Scientist: The binder covers a stretch of loop and a little helix on a DUF3783 domain-containing protein from Clostridiaceae.

The target sequence is: MNNNKVMLIYGFHIGEIAKLDKLIEAKEIPGYKKISSEMSKMKISSILEGYKFEIYNGNLPKEKLVVFNNFNDVEINVAIKCLKEISKGIIMAVVTPTSIDWTFEYLLEHLIEERQWYKDNNPTK

The starting design, a 93-residue minibinder, is: SRAEGIEKAIEIIEEKAKDKNPEKEKEILKKIGKIFILLDDDKQAEKLSKLKEKGKMKVKREGKRYVLIIDADKMTVKELLELLRKVKEIYEQ

A model of the two together, with the target as the first chain:
């Protein structure tokens, strides 16, 4: 797993990113790398290493996503609180030894399907 | 634009490979693996199909669009950069 403390963010608007920047500084949480839909075919591992190939305009779902890499529990909890002040409906996950080798599009689709699975198996909510 | 995205990709690869170390270059190419570039129209697909990099790239149809697939791990950094520059020129035509 990559030891760099960073969160990958997707689907946020410019104003939301500006709010996030202020909260990161104020709360001293690790920073982020932005993912665009043009990066849909890139592996998570490559994005974490600083590659940014915006050359494939995928038709990715319009979702907000944050994926934490190497955050400890305190950092995740603080980041979640900050992110919830910025927007609702954010899909949140962590990078794992399995997902680090996935493309971004596969990861996003997997997380959307996982969310739907939980909705289907939790009908009382 | 797509041409701007290709130029930035070239710049990133050049920076990562600036030391011209053969073992580092092999690692860069393996990390990149494949590059997928979505083509704007049939003219781009036709021009790119005429390039003679057999076994290192192909043009494939994906729905109503064409995709250029470059096998970066089957070439050198020099070859990859030359190919990306040719692709950028085709986008600028």
């Amino acid at each position: 797993m990559n030891n760099n403390k960073v969160m990958l963010i997707y689907g946020f608007h410019i104003g939301e990113i500006a709010k996030l920047d202020k909260l990161i500084e104020a709360k001293e949480i690790p920073g982020y790398k932005k993912i665009s839909s043009e990066m849909s075919k890139m592996k998570i591992s490559s994005i974490l290493e600083g590659y940014k190939f915006e050359i494939y305009n995928g038709n990715l779902p319009k979702e907000k996503l944050v994926v934490f890499n190497n955050f400890n529990d305190v950092e995740i909890n603080v980041a979640i609180k900050c992110l919830k002040e910025i927007s609702k409906g954010i899909i949140m996950a962590v990078v794992t030894p399995t997902s680090i080798d996935w493309t971004f599009e596969y990861l996003l689709e997997h997380l959307i399907e996982e969310r739907q699975w939980y909705k289907d198996n939790n009908p009382t909510k | 634009s797509r041409a701007e995205g290709i130029e930035k990709a070239i710049e990133i690869i050049e920076e990562k490979a600036k030391d011209k170390n053969p073992e580092k270059e092999k690692e860069i190419l393996k990390k990149i693996g494949k590059i997928f570039i979505l083509l704007d129209d049939d003219k781009q697909a036709e021009k790119l199909s005429k390039l003679k990099e057999k076994g290192k790239m192909k043009v494939k149809r994906e729905g109503k669009r064409y995709v250029l697939i470059i096998d970066a791990d089957k070439m050198t950094v020099k070859e990859l950069l030359e190919l990306l520059r040719k692709v950028k020129e085709i986008y600028e035509q």

How do they meet?

Colleague: The binder's first two helices lie against target Tyr51 and Phe53, while its strands meet target Ile55 and Tyr56. All structures and outcomes here are predictions, with no affinity measurements behind them. Each mutant is built on the incumbent, the best design so far, and compared with it.

Scientist: What affinity change is expected from isoleucine 12 to leucine with lysine 31 to glutamine?

Colleague: A decrease, so the starting design stays. Binder Ile12, in helix 1, rests against target Tyr51 and Lys52, and binder Lys31, in helix 2, forms a salt bridge with target Glu49. The mutant cannot be placed reliably, leaving the cause open.

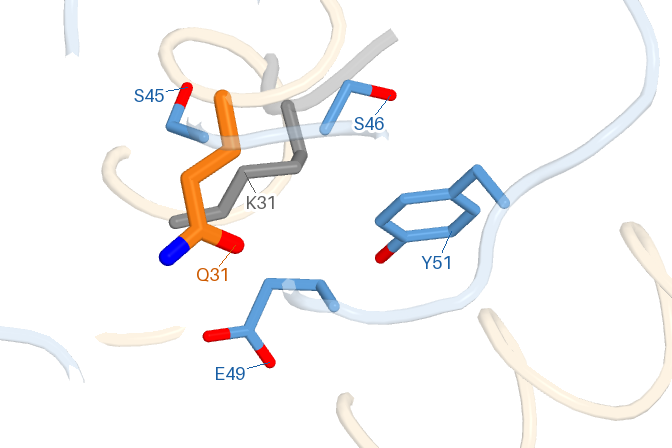
Lysine 31 to glutamine near target Glu49 and Tyr51, with the old side chain gray, the new one orange and target residues blue. Dashes in these pictures mark polar contacts in a single prediction; the text counts only contacts that most of the models share.

Scientist: Does arginine 2 to lysine with lysine 31 to isoleucine disrupt association?

Colleague: No, predicted association is promoted, and both substitutions are kept. Binder residue 2 loses its contact with target Ile55. Binder Ile31 gives up the salt bridge but lies against target Ser46, Glu49 and Tyr51, adding a backbone hydrogen bond to target Lys43. Nonpolar packing may suit this spot better than charge pairing.

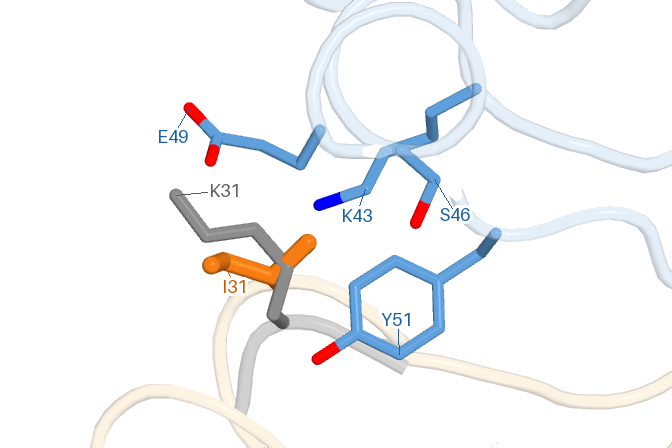
Lysine 31 to isoleucine, with target Lys43, Ser46, Glu49 and Tyr51.

Scientist: Does lysine 16 to tyrosine with phenylalanine 36 to glutamine make the binder stickier?

Colleague: No, it is predicted to be far less sticky. Binder Lys16 hydrogen-bonds to target Glu49's backbone, and binder Phe36, in strand 1, leans on target Lys41 and Tyr56. Losing either could hurt, but the mutant's placement is uncertain.

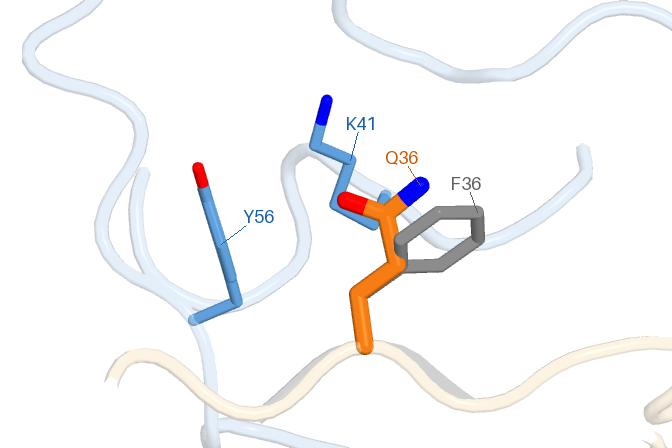
Phenylalanine 36 to glutamine, overlaid on the incumbent's pose, with target Lys41 and Tyr56.

Scientist: Is it correct that isoleucine 12 to glutamine with aspartate 40 to glutamate outperforms the incumbent?

Colleague: Correct, in predicted binding, and both carry forward. Binder Gln12 keeps isoleucine's contacts, reaches target Phe53 and hydrogen-bonds to target Lys52's backbone. An amide suits exposed backbone, and binder loop residue 40 has no persistent contact, so Gln12 is the likelier contributor.

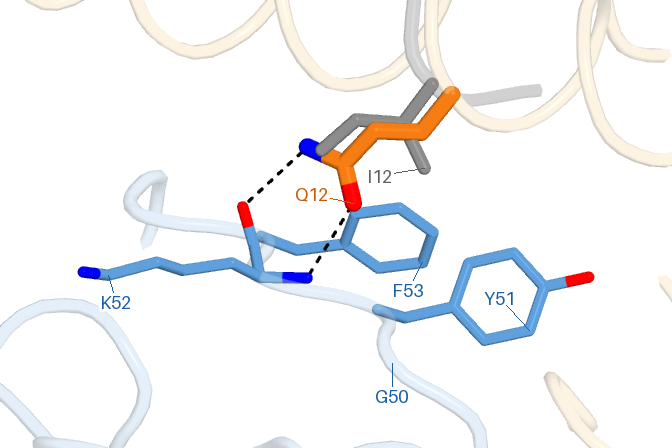
Isoleucine 12 to glutamine, with target Tyr51, Lys52 and Phe53.

Scientist: What would you anticipate from alanine 9 to glutamate with isoleucine 13 to valine?

Colleague: A steep decline in predicted binding. Both original helix 1 residues touch target Phe53. Adding charge and trimming a hydrophobic neighbor may spoil that ring's seat, though no dependable structure shows it.

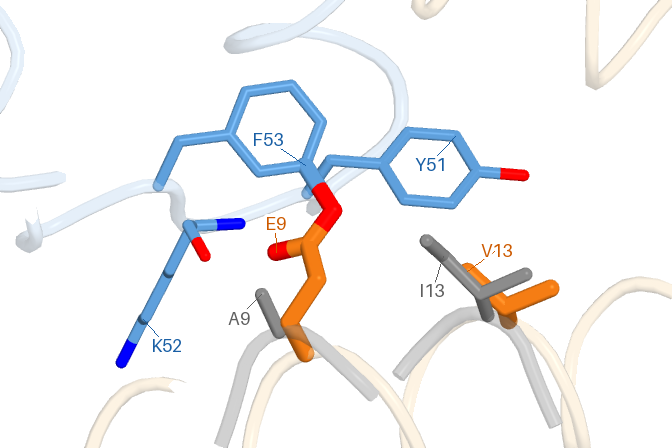
Alanine 9 to glutamate and isoleucine 13 to valine, with target Tyr51, Lys52 and Phe53.

Scientist: What is the expected affinity change for glutamine 12 to phenylalanine with isoleucine 31 to alanine?

Colleague: A large decrease. The bound arrangement is unclear, but phenylalanine lacks an amide for target Lys52's backbone, and alanine offers less surface to target Ser46 and Glu49. Either could matter.

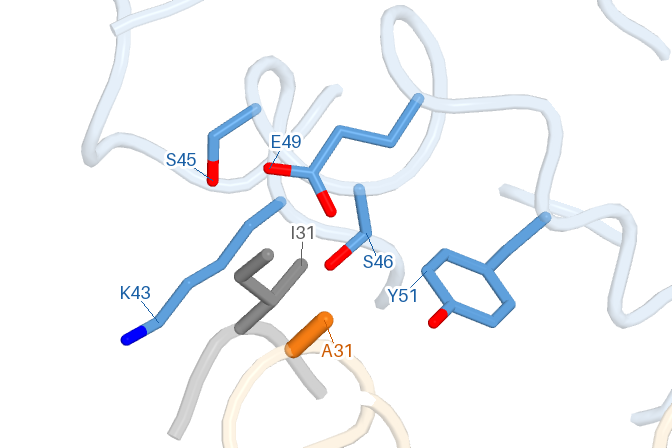
Isoleucine 31 to alanine, with target Ser46, Glu49 and Tyr51.

Scientist: Does isoleucine 31 to alanine with phenylalanine 36 to lysine disrupt association?

Colleague: Yes, severely, by prediction. Besides shrinking binder residue 31, it swaps a ring for a positive charge beside target Lys41. Lost packing and repulsion are plausible, but there is no trustworthy pose to check.

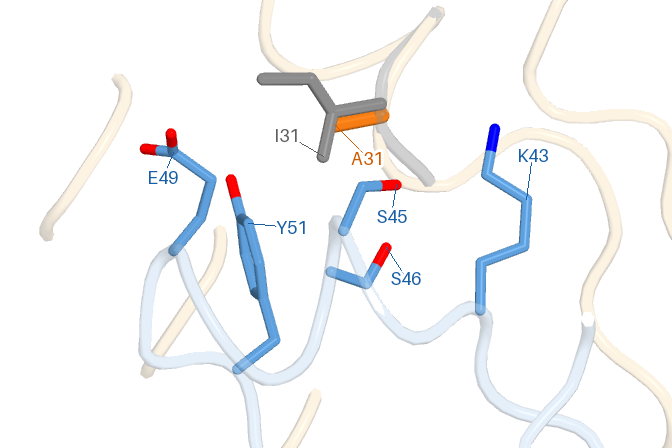
Isoleucine 31 to alanine, overlaid on the incumbent's pose, with target Ser46, Glu49 and Tyr51.

Scientist: Is the binder stickier with isoleucine 6 to methionine and glutamate 62 to lysine?

Colleague: No, much less sticky, as modelled. Binder residue 6 only grazes target Ile55 either way. Binder Lys62, in strand 2, meets target Tyr56 but approaches the like-charged target Lys41, and binder Gln12 loses packing against target Lys52 and Phe53. Repulsion may contribute without explaining the whole drop.

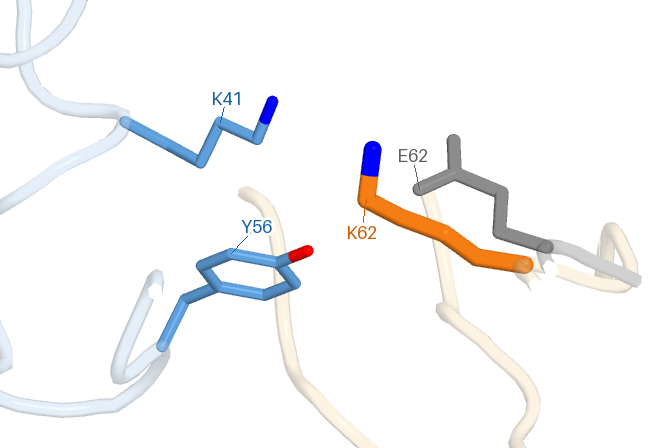
Glutamate 62 to lysine, with target Lys41 and Tyr56.

Scientist: Does isoleucine 13 to leucine with leucine 38 to valine outperform the incumbent?

Colleague: No, it is predicted to underperform. Binder residue 38 still touches target Tyr56, but binder residue 13 loses its hold on target Phe53. Side-chain shape, beyond hydrophobicity, may count there.

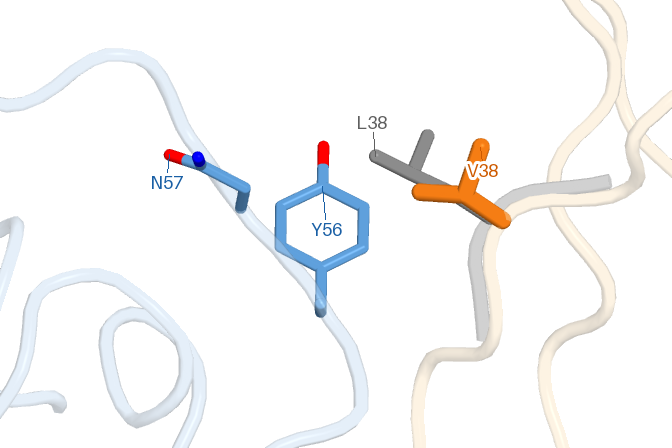
Leucine 38 to valine, with target Tyr56 and Asn57.

Scientist: What would you anticipate from glycine 5 to alanine with leucine 48 to valine?

Colleague: An improvement in computed binding, so both are kept. Binder Ala5 settles against target Ile55, which glycine only brushes, although binder Ile37 loses that contact. Binder residue 48, in helix 3, makes no lasting contact. Alanine's methyl may add packing or steady helix 1.

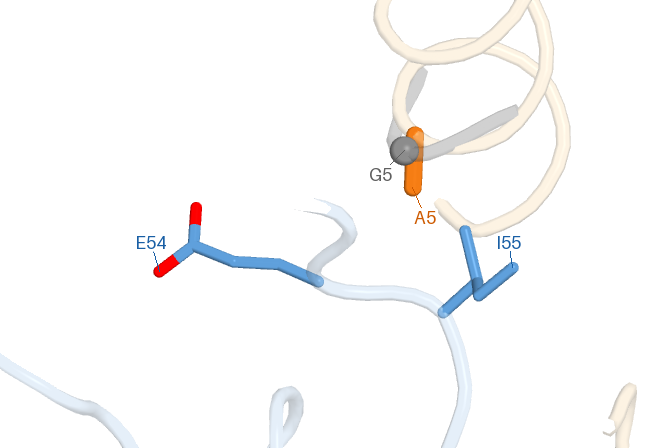
Glycine 5 to alanine, with target Glu54 and Ile55.

Scientist: How is affinity expected to change with glutamine 12 to tryptophan and leucine 38 to methionine?

Colleague: It falls sharply. Binder Trp12 trades target Lys52 and Phe53 for target Glu49 through Tyr51, while binder Ile13 and Lys16 lose their contacts. The bulky ring may displace its neighbors, outweighing binder Met38's new backbone hydrogen bond to target Ile55.

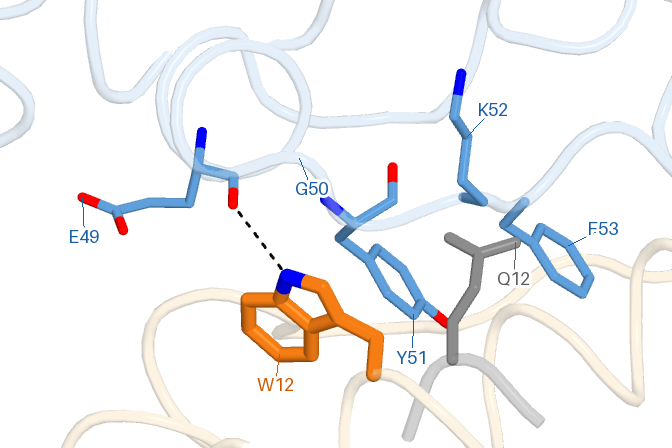
Glutamine 12 to tryptophan, with target Glu49 through Phe53.

Scientist: Does glutamine 12 to isoleucine with isoleucine 31 to alanine disrupt association?

Colleague: Yes, predicted association is weaker. Binder Ile12 touches target Tyr51 and Lys52 without glutamine's hydrogen bond, and binder Ala31 stops packing against target Ser46 and Glu49. Both losses may contribute.

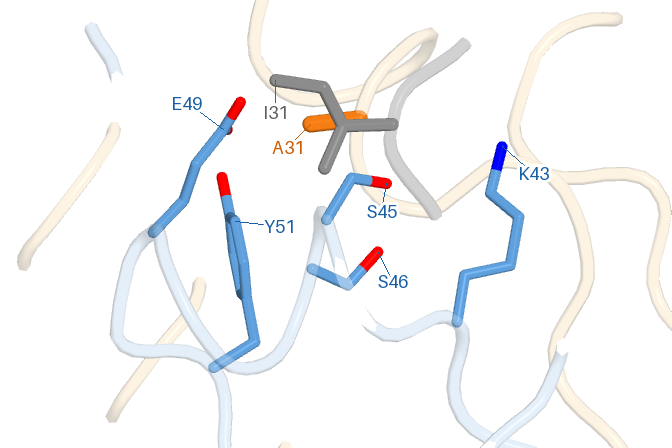
Isoleucine 31 to alanine, with target Lys43, Ser46, Glu49 and Tyr51.

Scientist: Does glutamine 12 to leucine with valine 67 to leucine make it stickier?

Colleague: No, far less sticky, by prediction. Binder Leu12 lies against target Tyr51 and Phe53 but loses the bond to target Lys52. Binder residue 67, in strand 3, still meets target Tyr56. The missing bond is a suspect, though added bulk at 67 could also matter.

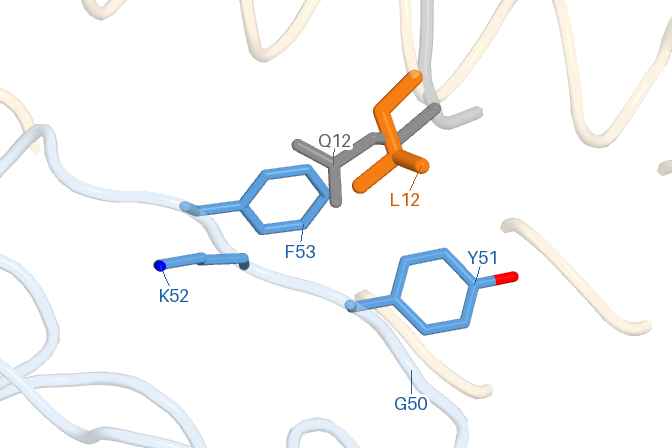
Glutamine 12 to leucine, with target Tyr51, Lys52 and Phe53.

Scientist: Is it correct that alanine 5 to lysine with alanine 9 to tyrosine beats the incumbent?

Colleague: Incorrect; its computed binding is far poorer. Binder Tyr9 spreads across target Lys52 through Ile55 and gains hydrogen bonds, but binder Gln12 loses packing against target Lys52 and Phe53, and binder Lys5 merely skims target Glu54. The new contacts may come at the expense of a better fit.

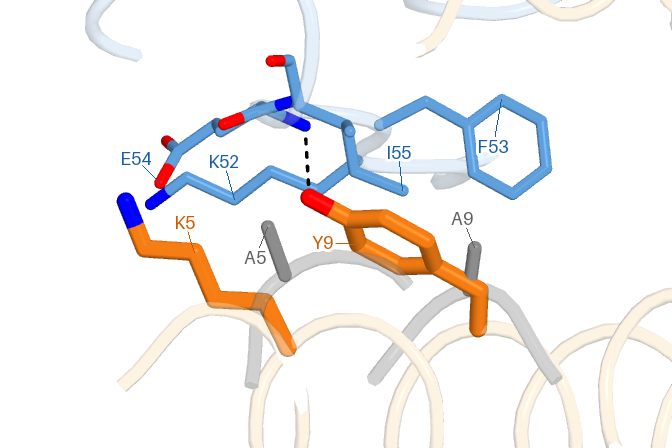
Alanine 9 to tyrosine and alanine 5 to lysine, with target Lys52 through Ile55.

Scientist: What would you anticipate from phenylalanine 36 to tyrosine with leucine 38 to serine?

Colleague: A predicted improvement, and both carry forward. Binder Tyr36 keeps the ring against target Lys41 and Tyr56. Binder Ser38 pairs backbone to backbone with target Ile55 and hydrogen-bonds to target Asn57's backbone. Binder Lys2 also gains both partners, while binder Ala5 loses its contact. A small polar residue may let strand 1 sit closer.

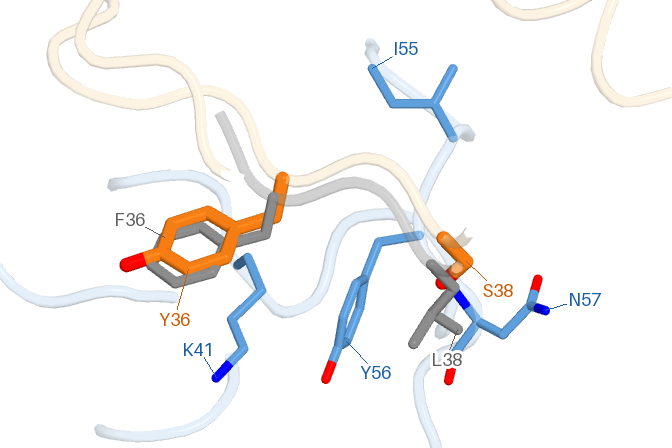
Leucine 38 to serine and phenylalanine 36 to tyrosine, with target Lys41, Ile55, Tyr56 and Asn57.

Scientist: What affinity change is expected from lysine 2 to arginine with glutamate 62 to lysine?

Colleague: None to speak of, so the incumbent stays. Binder Arg2 adds a hydrogen bond to target Glu54's backbone. Binder Lys62 loses glutamate's bond to target Tyr56 and sits near target Lys41. The effects may cancel, or both may be small.

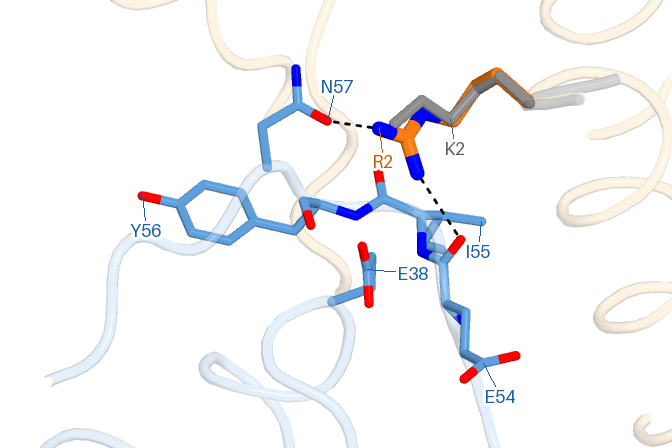
Lysine 2 to arginine, with target Glu54, Ile55 and Asn57.

Scientist: Does alanine 9 to leucine with isoleucine 31 to alanine disrupt association?

Colleague: Yes, the modelled disruption is large. Binder Leu9 touches target Phe53, but binder Gln12 and Ile13 lose that ring, suggesting crowding. Binder Ala31 also keeps only glancing contacts.

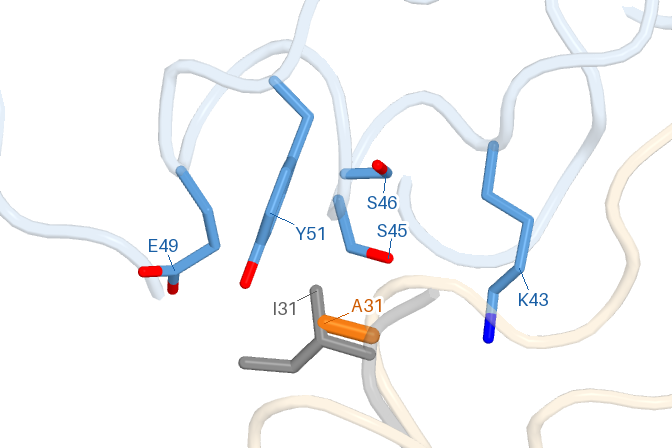
Isoleucine 31 to alanine, with target Lys43, Ser45, Ser46 and Glu49.

Scientist: Does alanine 9 to lysine with lysine 30 to aspartate make it stickier?

Colleague: No, it is predicted to be much less sticky. Binder Ala9 faces target Phe53, and binder Lys30's backbone bonds to target Lys43. A long charged chain may fit poorly against the ring, though the mutant's position is too uncertain to tell.

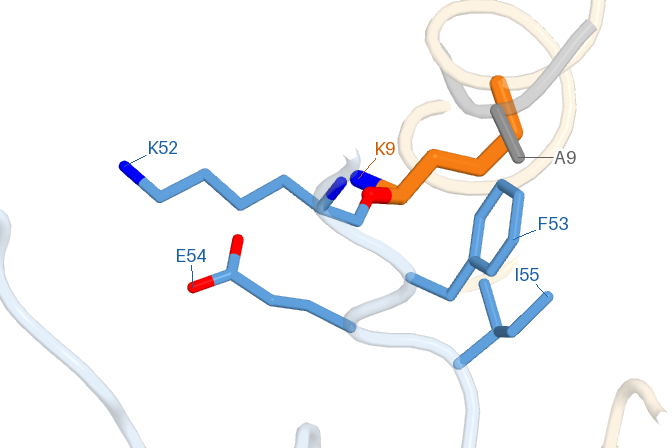
Alanine 9 to lysine, with target Lys52 through Ile55.

Scientist: Which design comes out best?

Colleague: The one carrying Lys2, Ala5, Gln12, Ile31, Tyr36, Ser38, Glu40 and Val48. It is predicted to bind far better than the start, with a confidently modelled interface.

Its sequence is: SKAEAIEKAIEQIEEKAKDKNPEKEKEILKIIGKIYISLEDDKQAEKVSKLKEKGKMKVKREGKRYVLIIDADKMTVKELLELLRKVKEIYEQ

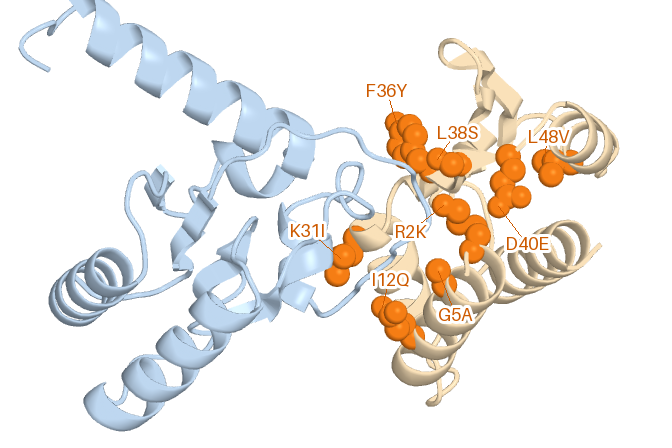
The final complex, with the target pale blue, the binder pale orange and side chains that differ from the start as orange spheres.

Scientist: So what does this target want from a binder?

Colleague: The substitutions come in pairs, so single-position preferences are inferences. Around target Tyr51 and Phe53, the predictions favor a close nonpolar fit: a small alanine at binder position 9 and isoleucines at 13, 31 and 32. They favor hydrogen bonds to the target's backbone from glutamine at 12, lysine at 16 and serine at 38. Beside target Tyr56, they favor an aromatic ring at binder position 36, accompanied by Glu62 and Val67. They disfavor bulk or charge at 9, hydrophobic replacements for glutamine at 12, alanine at 31 and loss of the ring at 36, and they show no gain from lysine at 62, near target Lys41.